# Design review: a nanobody against Neisseriaceae RodA

Target, rod shape-determining protein RodA (possibly a single domain): MLIEENKTDETLSLTAYRAGAIEAGGKTYTAPIIWRNGKIEAMNVQTPSELTAADLFQTTSESDSLPEVIIIGTGEKQKFLHPKIAAELAAQGIGLECMNTASACRTLVLLQGEGRSVWAWLWV

Starting nanobody: EVQLLESGGGLVQPGGSLRLSCAASGFSFSSYLMSWVRQAPGKGPEWVSGITALLGSAYYADSVKGRFTISRDNSKNTLYLQMNSLRAEDTAVYYCARRDPGSSTLGFSYRGQGTLVTVSS

A model of the two together, with the target as the first chain:
């Protein structure tokens, strides 16, 4: 699935997704990635079911802006996370939206194009 | 200017029901997670329920799960809380609330004046 135009010279852009691979910033990622604060990071959480609320804020600095929404792409098929994770974030005013990764990639691109503050955890 | 106006509170007997409303203006309502927060006399604020902007997913504090239902009508910029099987411990001032975008801290920055719910026999 192609997601957006291939060329955004100065901005990290997500350009394609297929089962097992995400293309962004001229690179191909075949392992799960974190998209936040203009960067792609590797993650050490191998399946979506292992994710905790604490994992979402690991390695952030106190001065980082927090997101309006966190998108979870659970792979080819939507999988459920523990409901408590989303409830914990909602209690703090942060939306957590869980979907298959194809939908997550489209949503991430859309929100970034609208200037919205979004983080994403994406399983390929 | 962000404005949130809660209504629908009142006096109700235990086991009764109330429906709260929150009229929102001054921002793109459909773009934000919206929450209900309550504050009982002598206590700090307690998050009650929230509903997400994108998928409309609803979440609840354990103390209200199964009794309260949050909903939103984006065409009317209105947030709702249907409260059933009310108990004395639900007595509180209820606020609708929204996060300040771009903040580096957690929690809610905007809320209305609140609407009082009193559950008493």

The site comprises a target helix bearing Ala86, Ala87, Ala90, Ala91 and Gln92, a turn through Gly93 and Ile94, and a strand carrying Glu97, flanked by loop residues Leu66, Glu68 and Arg116. The binder's Trp47 and Tyr59 rest on the helix and Leu33 reaches the turn, while CDR2 meets Glu97 and CDR3 lies across Leu66 and Gln92.

Numbering is sequential along each chain and follows no antibody scheme. All structures and binding effects here are computed, and none has been measured.

## CDR1, CDR2 and the tip of CDR3

With Ser31Asp + Leu54Ile, the modelled interaction gets stronger. In CDR1, Asp31 keeps the backbone hydrogen bond to target Arg116 and adds packing and a salt bridge, despite the nearby negative charge of target Glu114. In CDR2, Ile54 holds target Glu97 but lets go of Leu111. The charge pair may explain the gain, though neither mutation is isolated. This mutant becomes the working design.

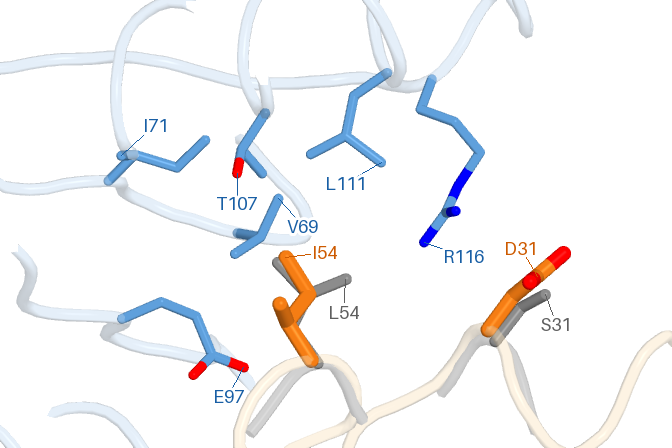
Ser31Asp and Leu54Ile near target Glu97, Leu111 and Arg116, with old side chains gray, new ones orange and target residues blue. Dashes in these pictures mark polar contacts in a single prediction; some don't hold up in repeat predictions, and the text doesn't count them.

Leu106Pro leaves predicted affinity about level and is not carried forward. Proline covers target Leu66 and Gln92 as leucine does, which may be why the loss of a hydrogen bond from binder Gly107 to Gln92 matters little.

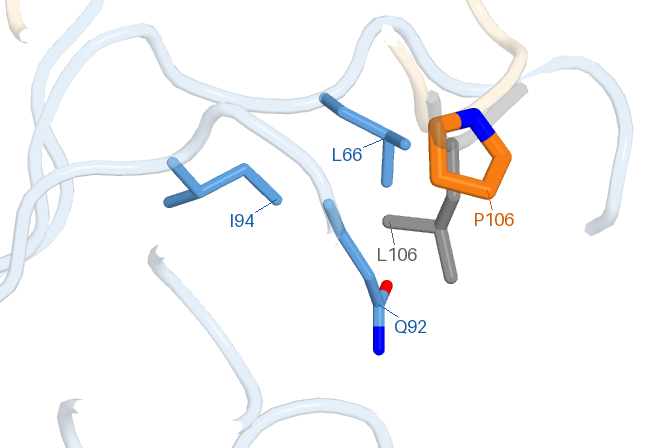
Leu106Pro beside target Leu66, Gln92 and Ile94.

Ile54Val + Leu55Ile + Ser104Gly + Thr105Ile is predicted to diminish binding greatly, and no reliable bound arrangement emerges. In the working design, residues 54 and 55 hold target Glu97 through backbone hydrogen bonds and packing, whereas 104 and 105 only graze the target. Disturbance of CDR2 is therefore a plausible cause.

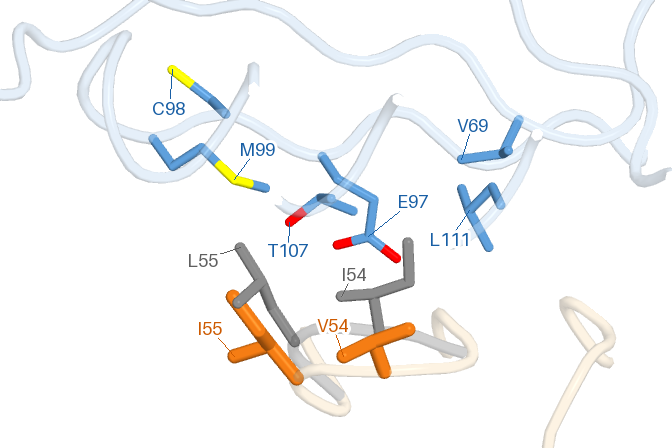
Ile54Val and Leu55Ile laid onto the earlier pose, near target Glu97, Met99 and Leu111.

## Around the target's Gly93 turn

Predicted affinity falls steeply with Leu33Phe + Ser35Leu + Ser103Thr + Phe108Val, which cannot be placed with confidence. Binder Leu33 and Phe108 normally lie against target alanines and glycines, with Ser35 just reaching Ala90. Such small residues allow a close approach, so added bulk at 33 and 35 may crowd the interface.

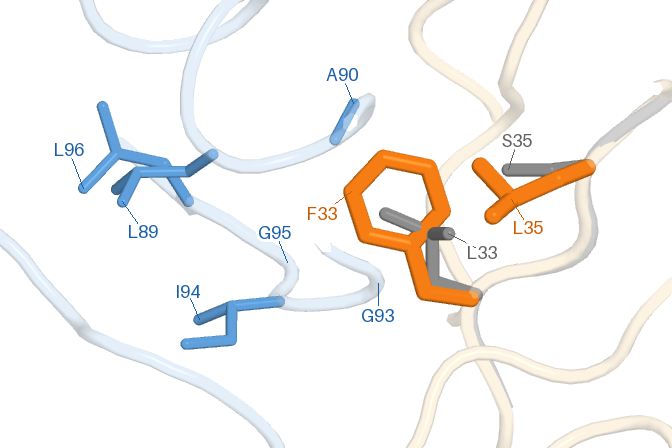
Leu33Phe and Ser35Leu laid onto the earlier pose, facing target Ala90, Gly93 and Gly95.

Leu33Ser + Ser104Met + Gly107His + Phe108Gly underperforms badly in silico and yields no dependable complex. Serine and glycine remove the nonpolar side chains that cover target Ala90, Ala91 and Gly93, a likely cost. Histidine may also disturb the backbone hydrogen bonding between binder Gly107 and target Gln92.

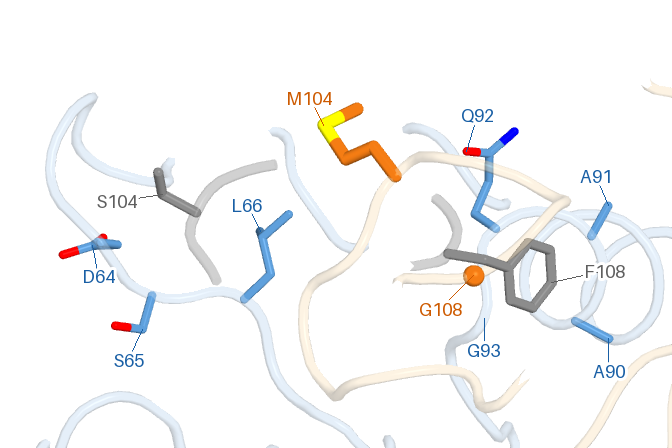
Ser104Met and Phe108Gly laid onto the earlier pose, near target Leu66, Ala91 and Gly93.

Leu33Phe + Leu55Lys + Thr105Glu + Gly107His is expected to hurt severely. The binder's placement is uncertain, so only the old contacts offer clues: side chains grow opposite target Gly93 and Gln92, and a charge replaces the leucine against Glu97. Any attraction between lysine and that glutamate seems insufficient to rescue the combination.

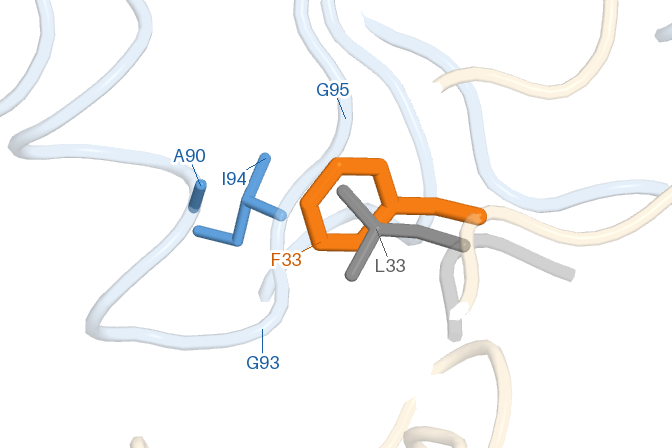
Leu33Phe beside target Ala90, Gly93, Ile94 and Gly95.

With Leu33Tyr + Ala53Lys + Ser104Lys + Leu106Tyr, the modelled interaction gets much weaker, leaving no trustworthy pose. Every replacement is larger. Crowding is conceivable where Leu33 meets the target's turn or where the Ala53 backbone bonds to target Glu97, but the effects cannot be separated.

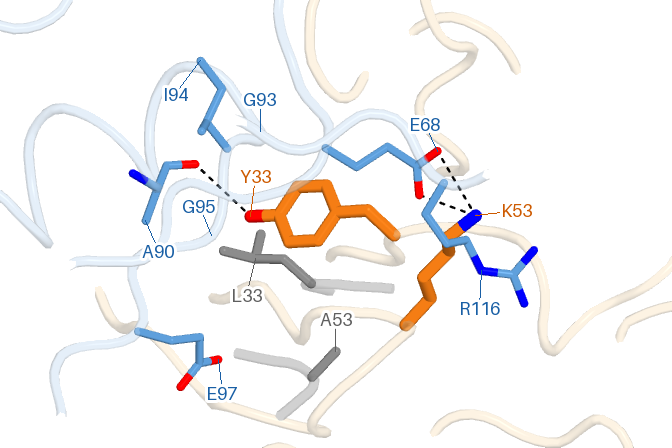
Leu33Tyr and Ala53Lys near target Ala90, Gly93 and Glu97.

## The Glu97 strand and the base of CDR3

Leu55Val + Ser103Gly makes predicted affinity fall sharply. Val55 still engages target Glu97 and Gly103 still bonds to the Leu66 backbone, although binder Gly107 loses a hydrogen bond to target Gln92. Leu106Pro loses that bond without penalty, so the contacts do not explain this drop.

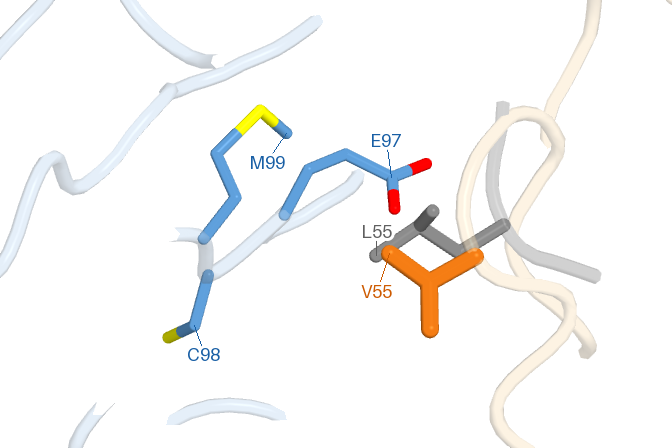
Leu55Val beside target Glu97, Cys98 and Met99.

Arg99Met, at the base of CDR3, is predicted to boost binding and joins the working design. Arginine lies against target Leu66 and Gly93, whereas methionine only brushes Ala90, Ala91 and Gly93. The binder shifts, bringing its Leu33, Ile54 and Pro101 against target Ile94, Leu111 and Leu66, respectively. It gives up the Asp31 salt bridge and the Gly102 hydrogen bond to target Ser65. A neutral side chain may let it settle better on this largely nonpolar patch.

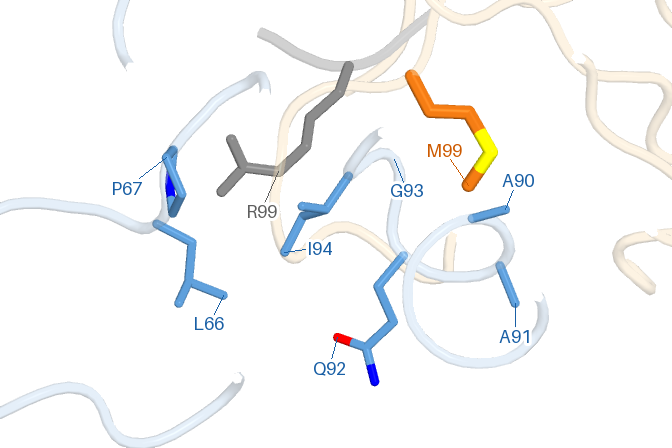
Arg99Met among target Leu66, Ala90, Ala91 and Gly93.

Ile54Leu + Leu106Ala underperforms by a wide margin in silico, with no convincing placement. Leu106 has no lasting contact in the shifted working design, while Ile54 touches target Glu97 and Leu111. That suggests side-chain shape matters at 54, though alanine could alter CDR3 indirectly.

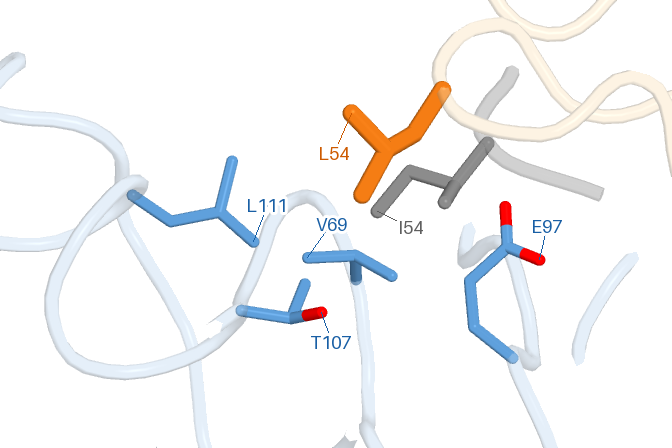
Ile54Leu near target Val69, Glu97, Thr107 and Leu111.

## The Arg116 edge and the Leu66 loop

Asp31Gln alone is predicted to diminish binding substantially. The binder moves, and residue 31 loses its backbone hydrogen bond to target Arg116 without finding another stable partner. Aspartate's charge might help position CDR1 in this sequence context, even without a salt bridge.

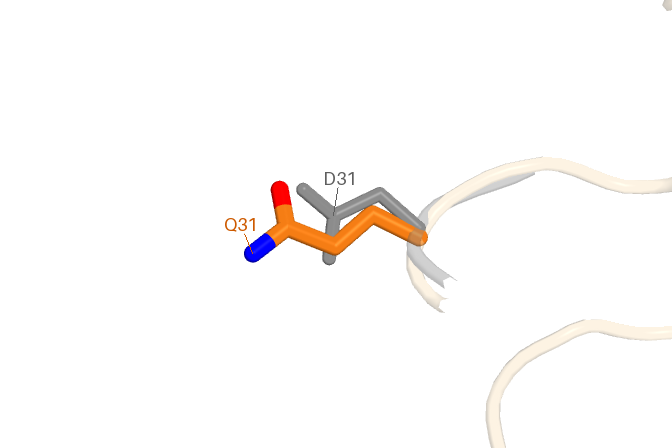
Asp31Gln with the old binder laid onto the new pose and no target residue close enough to draw.

For Ser28Ile + Asp31Tyr + Ile54Leu + Met99Arg, the modelled interaction gets weaker. Tyr31 adds packing against target Arg116, Arg99 reaches Leu66, Gly93 and Ile94, Leu54 keeps the existing contacts, and Ile28 stays unengaged. As the pose shifts, however, binder Leu33, Trp47 and Pro101 lose target Ile94, Ala87 and Leu66, respectively, which may outweigh the additions.

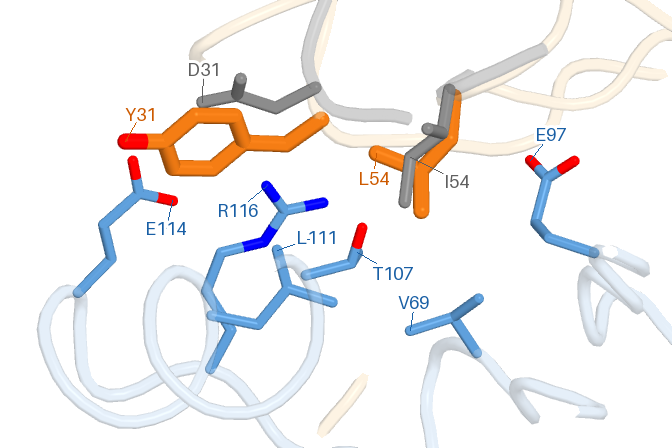
Asp31Tyr and Ile54Leu near target Glu97, Leu111, Glu114 and Arg116.

Asp31Gln + Tyr59Leu + Pro101Phe + Gly102Tyr is expected to hurt greatly and gives no credible complex. In the working design, Pro101 fits against target Leu66, Pro67 and Glu68, and Gly102 bonds to the Gln92 backbone. Aromatic rings may not fit there, but the mutant also removes Tyr59 from the target helix and carries Asp31Gln, already costly alone.

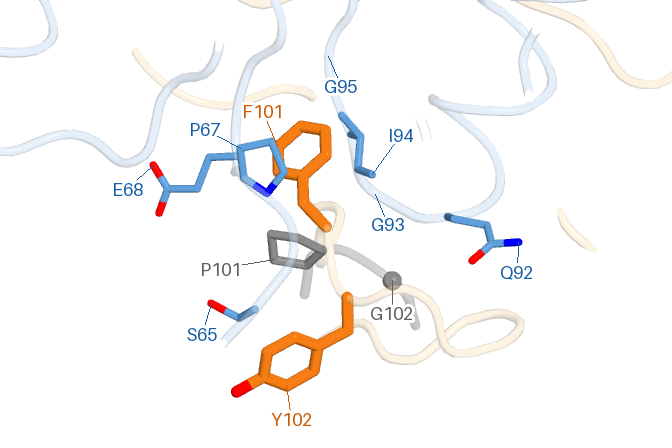
Pro101Phe and Gly102Tyr laid onto the earlier pose, near target Pro67, Glu68 and Gln92.

Predicted affinity falls a long way with Ala53Leu + Ile54Leu + Met99Arg + Pro101Gly. In a shifted pose, Leu53 reaches target Val69, while Arg99 and Gly101 hydrogen bond to Pro67 and Glu68. The proline packing disappears, as do the packing of Leu55 against target Glu97 and the Gly102 bond to Gln92. The new polar contacts seem a poor exchange, and glycine may loosen CDR3.

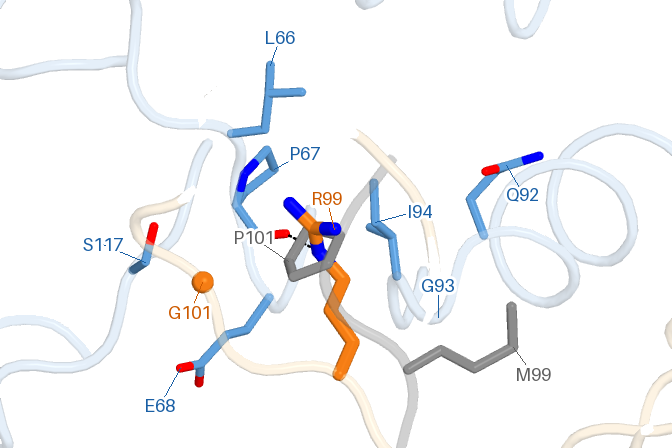
Met99Arg and Pro101Gly near target Pro67, Glu68 and Gly93, with the old binder laid onto the new pose.

Asp31Phe + Tyr32Thr + Ile54Leu + Ser104Pro heavily underperforms in silico, and its position on the target is unresolved. It removes the negative charge and shortens the tyrosine near target Arg116, reshapes a contact with Glu97, and constrains the CDR3 backbone. Any of these could contribute.

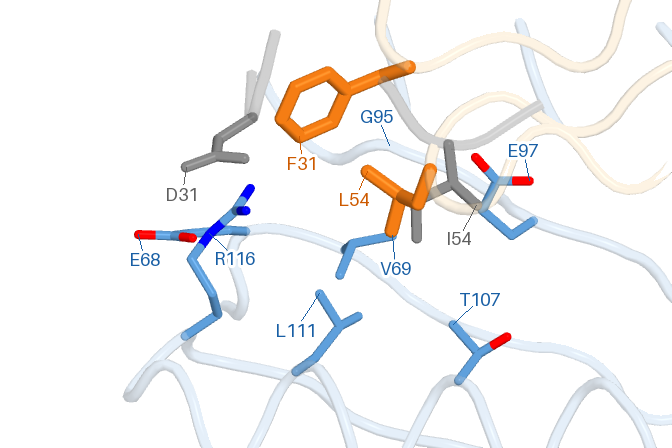
Asp31Phe and Ile54Leu near target Glu68, Glu97, Leu111 and Arg116.

## The CDR contacts and their neighbors

With Phe29Ile + Met99Arg, predicted affinity falls. Residue 29 makes no consistent target contact in either form. Arg99 returns to target Leu66 and Gly93, and the binder shifts: Ser103 and Leu106 regain Leu66, but Pro101 loses Leu66 and Pro67, and Ile54 loses Leu111. This partly reverses the effects of Arg99Met, making arginine the likelier cause.

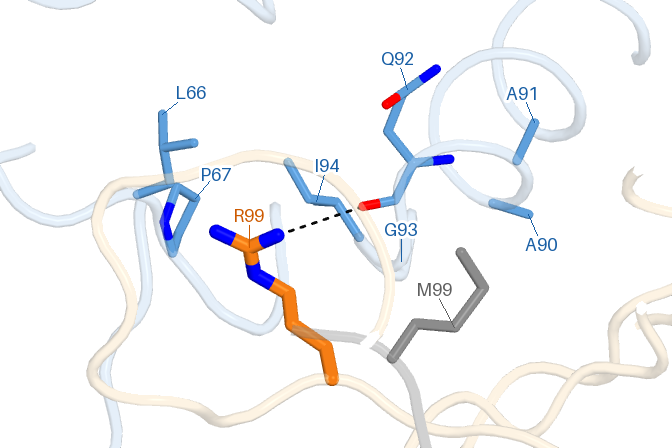
Met99Arg among target Leu66, Pro67 and Gly93.

Leu55Glu alone makes the modelled interaction far weaker, and no reliable pose remains. Leucine lies against target Glu97 while its backbone hydrogen bonds to that residue. Glutamate would put two negative charges together, so repulsion probably compounds the loss of packing.

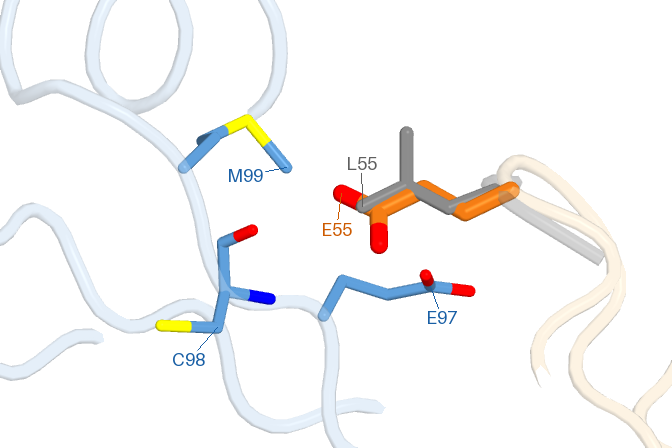
Leu55Glu laid onto the earlier pose, beside target Glu97, Cys98 and Met99.

Phe29Ile + Asp31Gln + Ser57Asn + Ser104Lys outperforms the working design in silico and replaces it. Where Ser104 only skims target Ala91, Lys104 lies against Gln92. Gln31 keeps the backbone bond to target Arg116, and Tyr32 gains packing there. Ile29 and Asn57 stay unengaged, while Thr52 loses its hydrogen bond to target Glu97 and Ile54 leaves Leu111. Since Asp31Gln alone is costly, its companions apparently compensate, but none can be credited individually.

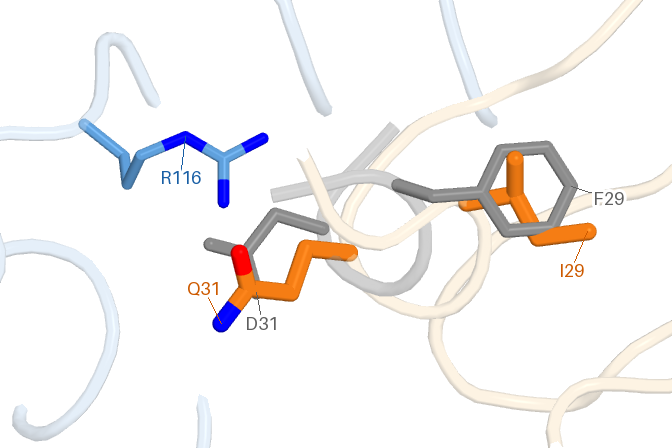
Phe29Ile and Asp31Gln with target Arg116.

## The whole interface

The best design carries Phe29Ile + Ser31Gln + Leu54Ile + Ser57Asn + Arg99Met + Ser104Lys. It far outperforms the starting nanobody in silico, and its interface is predicted with confidence.

Final sequence: EVQLLESGGGLVQPGGSLRLSCAASGFSISQYLMSWVRQAPGKGPEWVSGITAILGNAYYADSVKGRFTISRDNSKNTLYLQMNSLRAEDTAVYYCARMDPGSKTLGFSYRGQGTLVTVSS

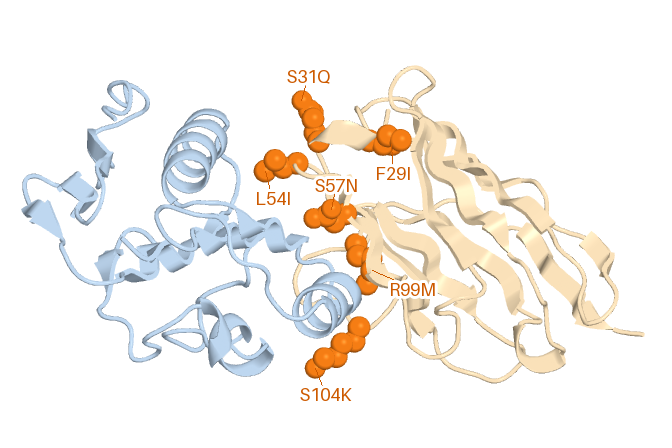
The final complex, with the target pale blue, the binder pale orange and side chains that differ from the start as orange spheres.

The predictions favor close, nonpolar cover of the target's helix and turn, supplied by binder Trp47, Tyr59 and Leu33. Every mutant with a larger or smaller residue at 33 fares much worse, though always with other mutations present. At 99, neutral methionine is preferred to arginine, the only gain traced to a single mutation.

At target Glu97, they favor backbone hydrogen bonds from binder residues 53 to 55, with aliphatic Ile54 and Leu55 alongside. Glutamate at 55 is the clearest thing to avoid, while the case against Leu54 rests on combinations.

In CDR3, the favored arrangement has compact Pro101 against target residues 66 to 68, the Gly102 and Ser103 backbones bonded to target Gln92, and the long Lys104 side chain beside it. At target Arg116, it has a backbone bond from binder residue 31 and aromatic packing from Tyr32. A salt bridge is dispensable there, but glutamine at 31 is favored only together with its companion mutations.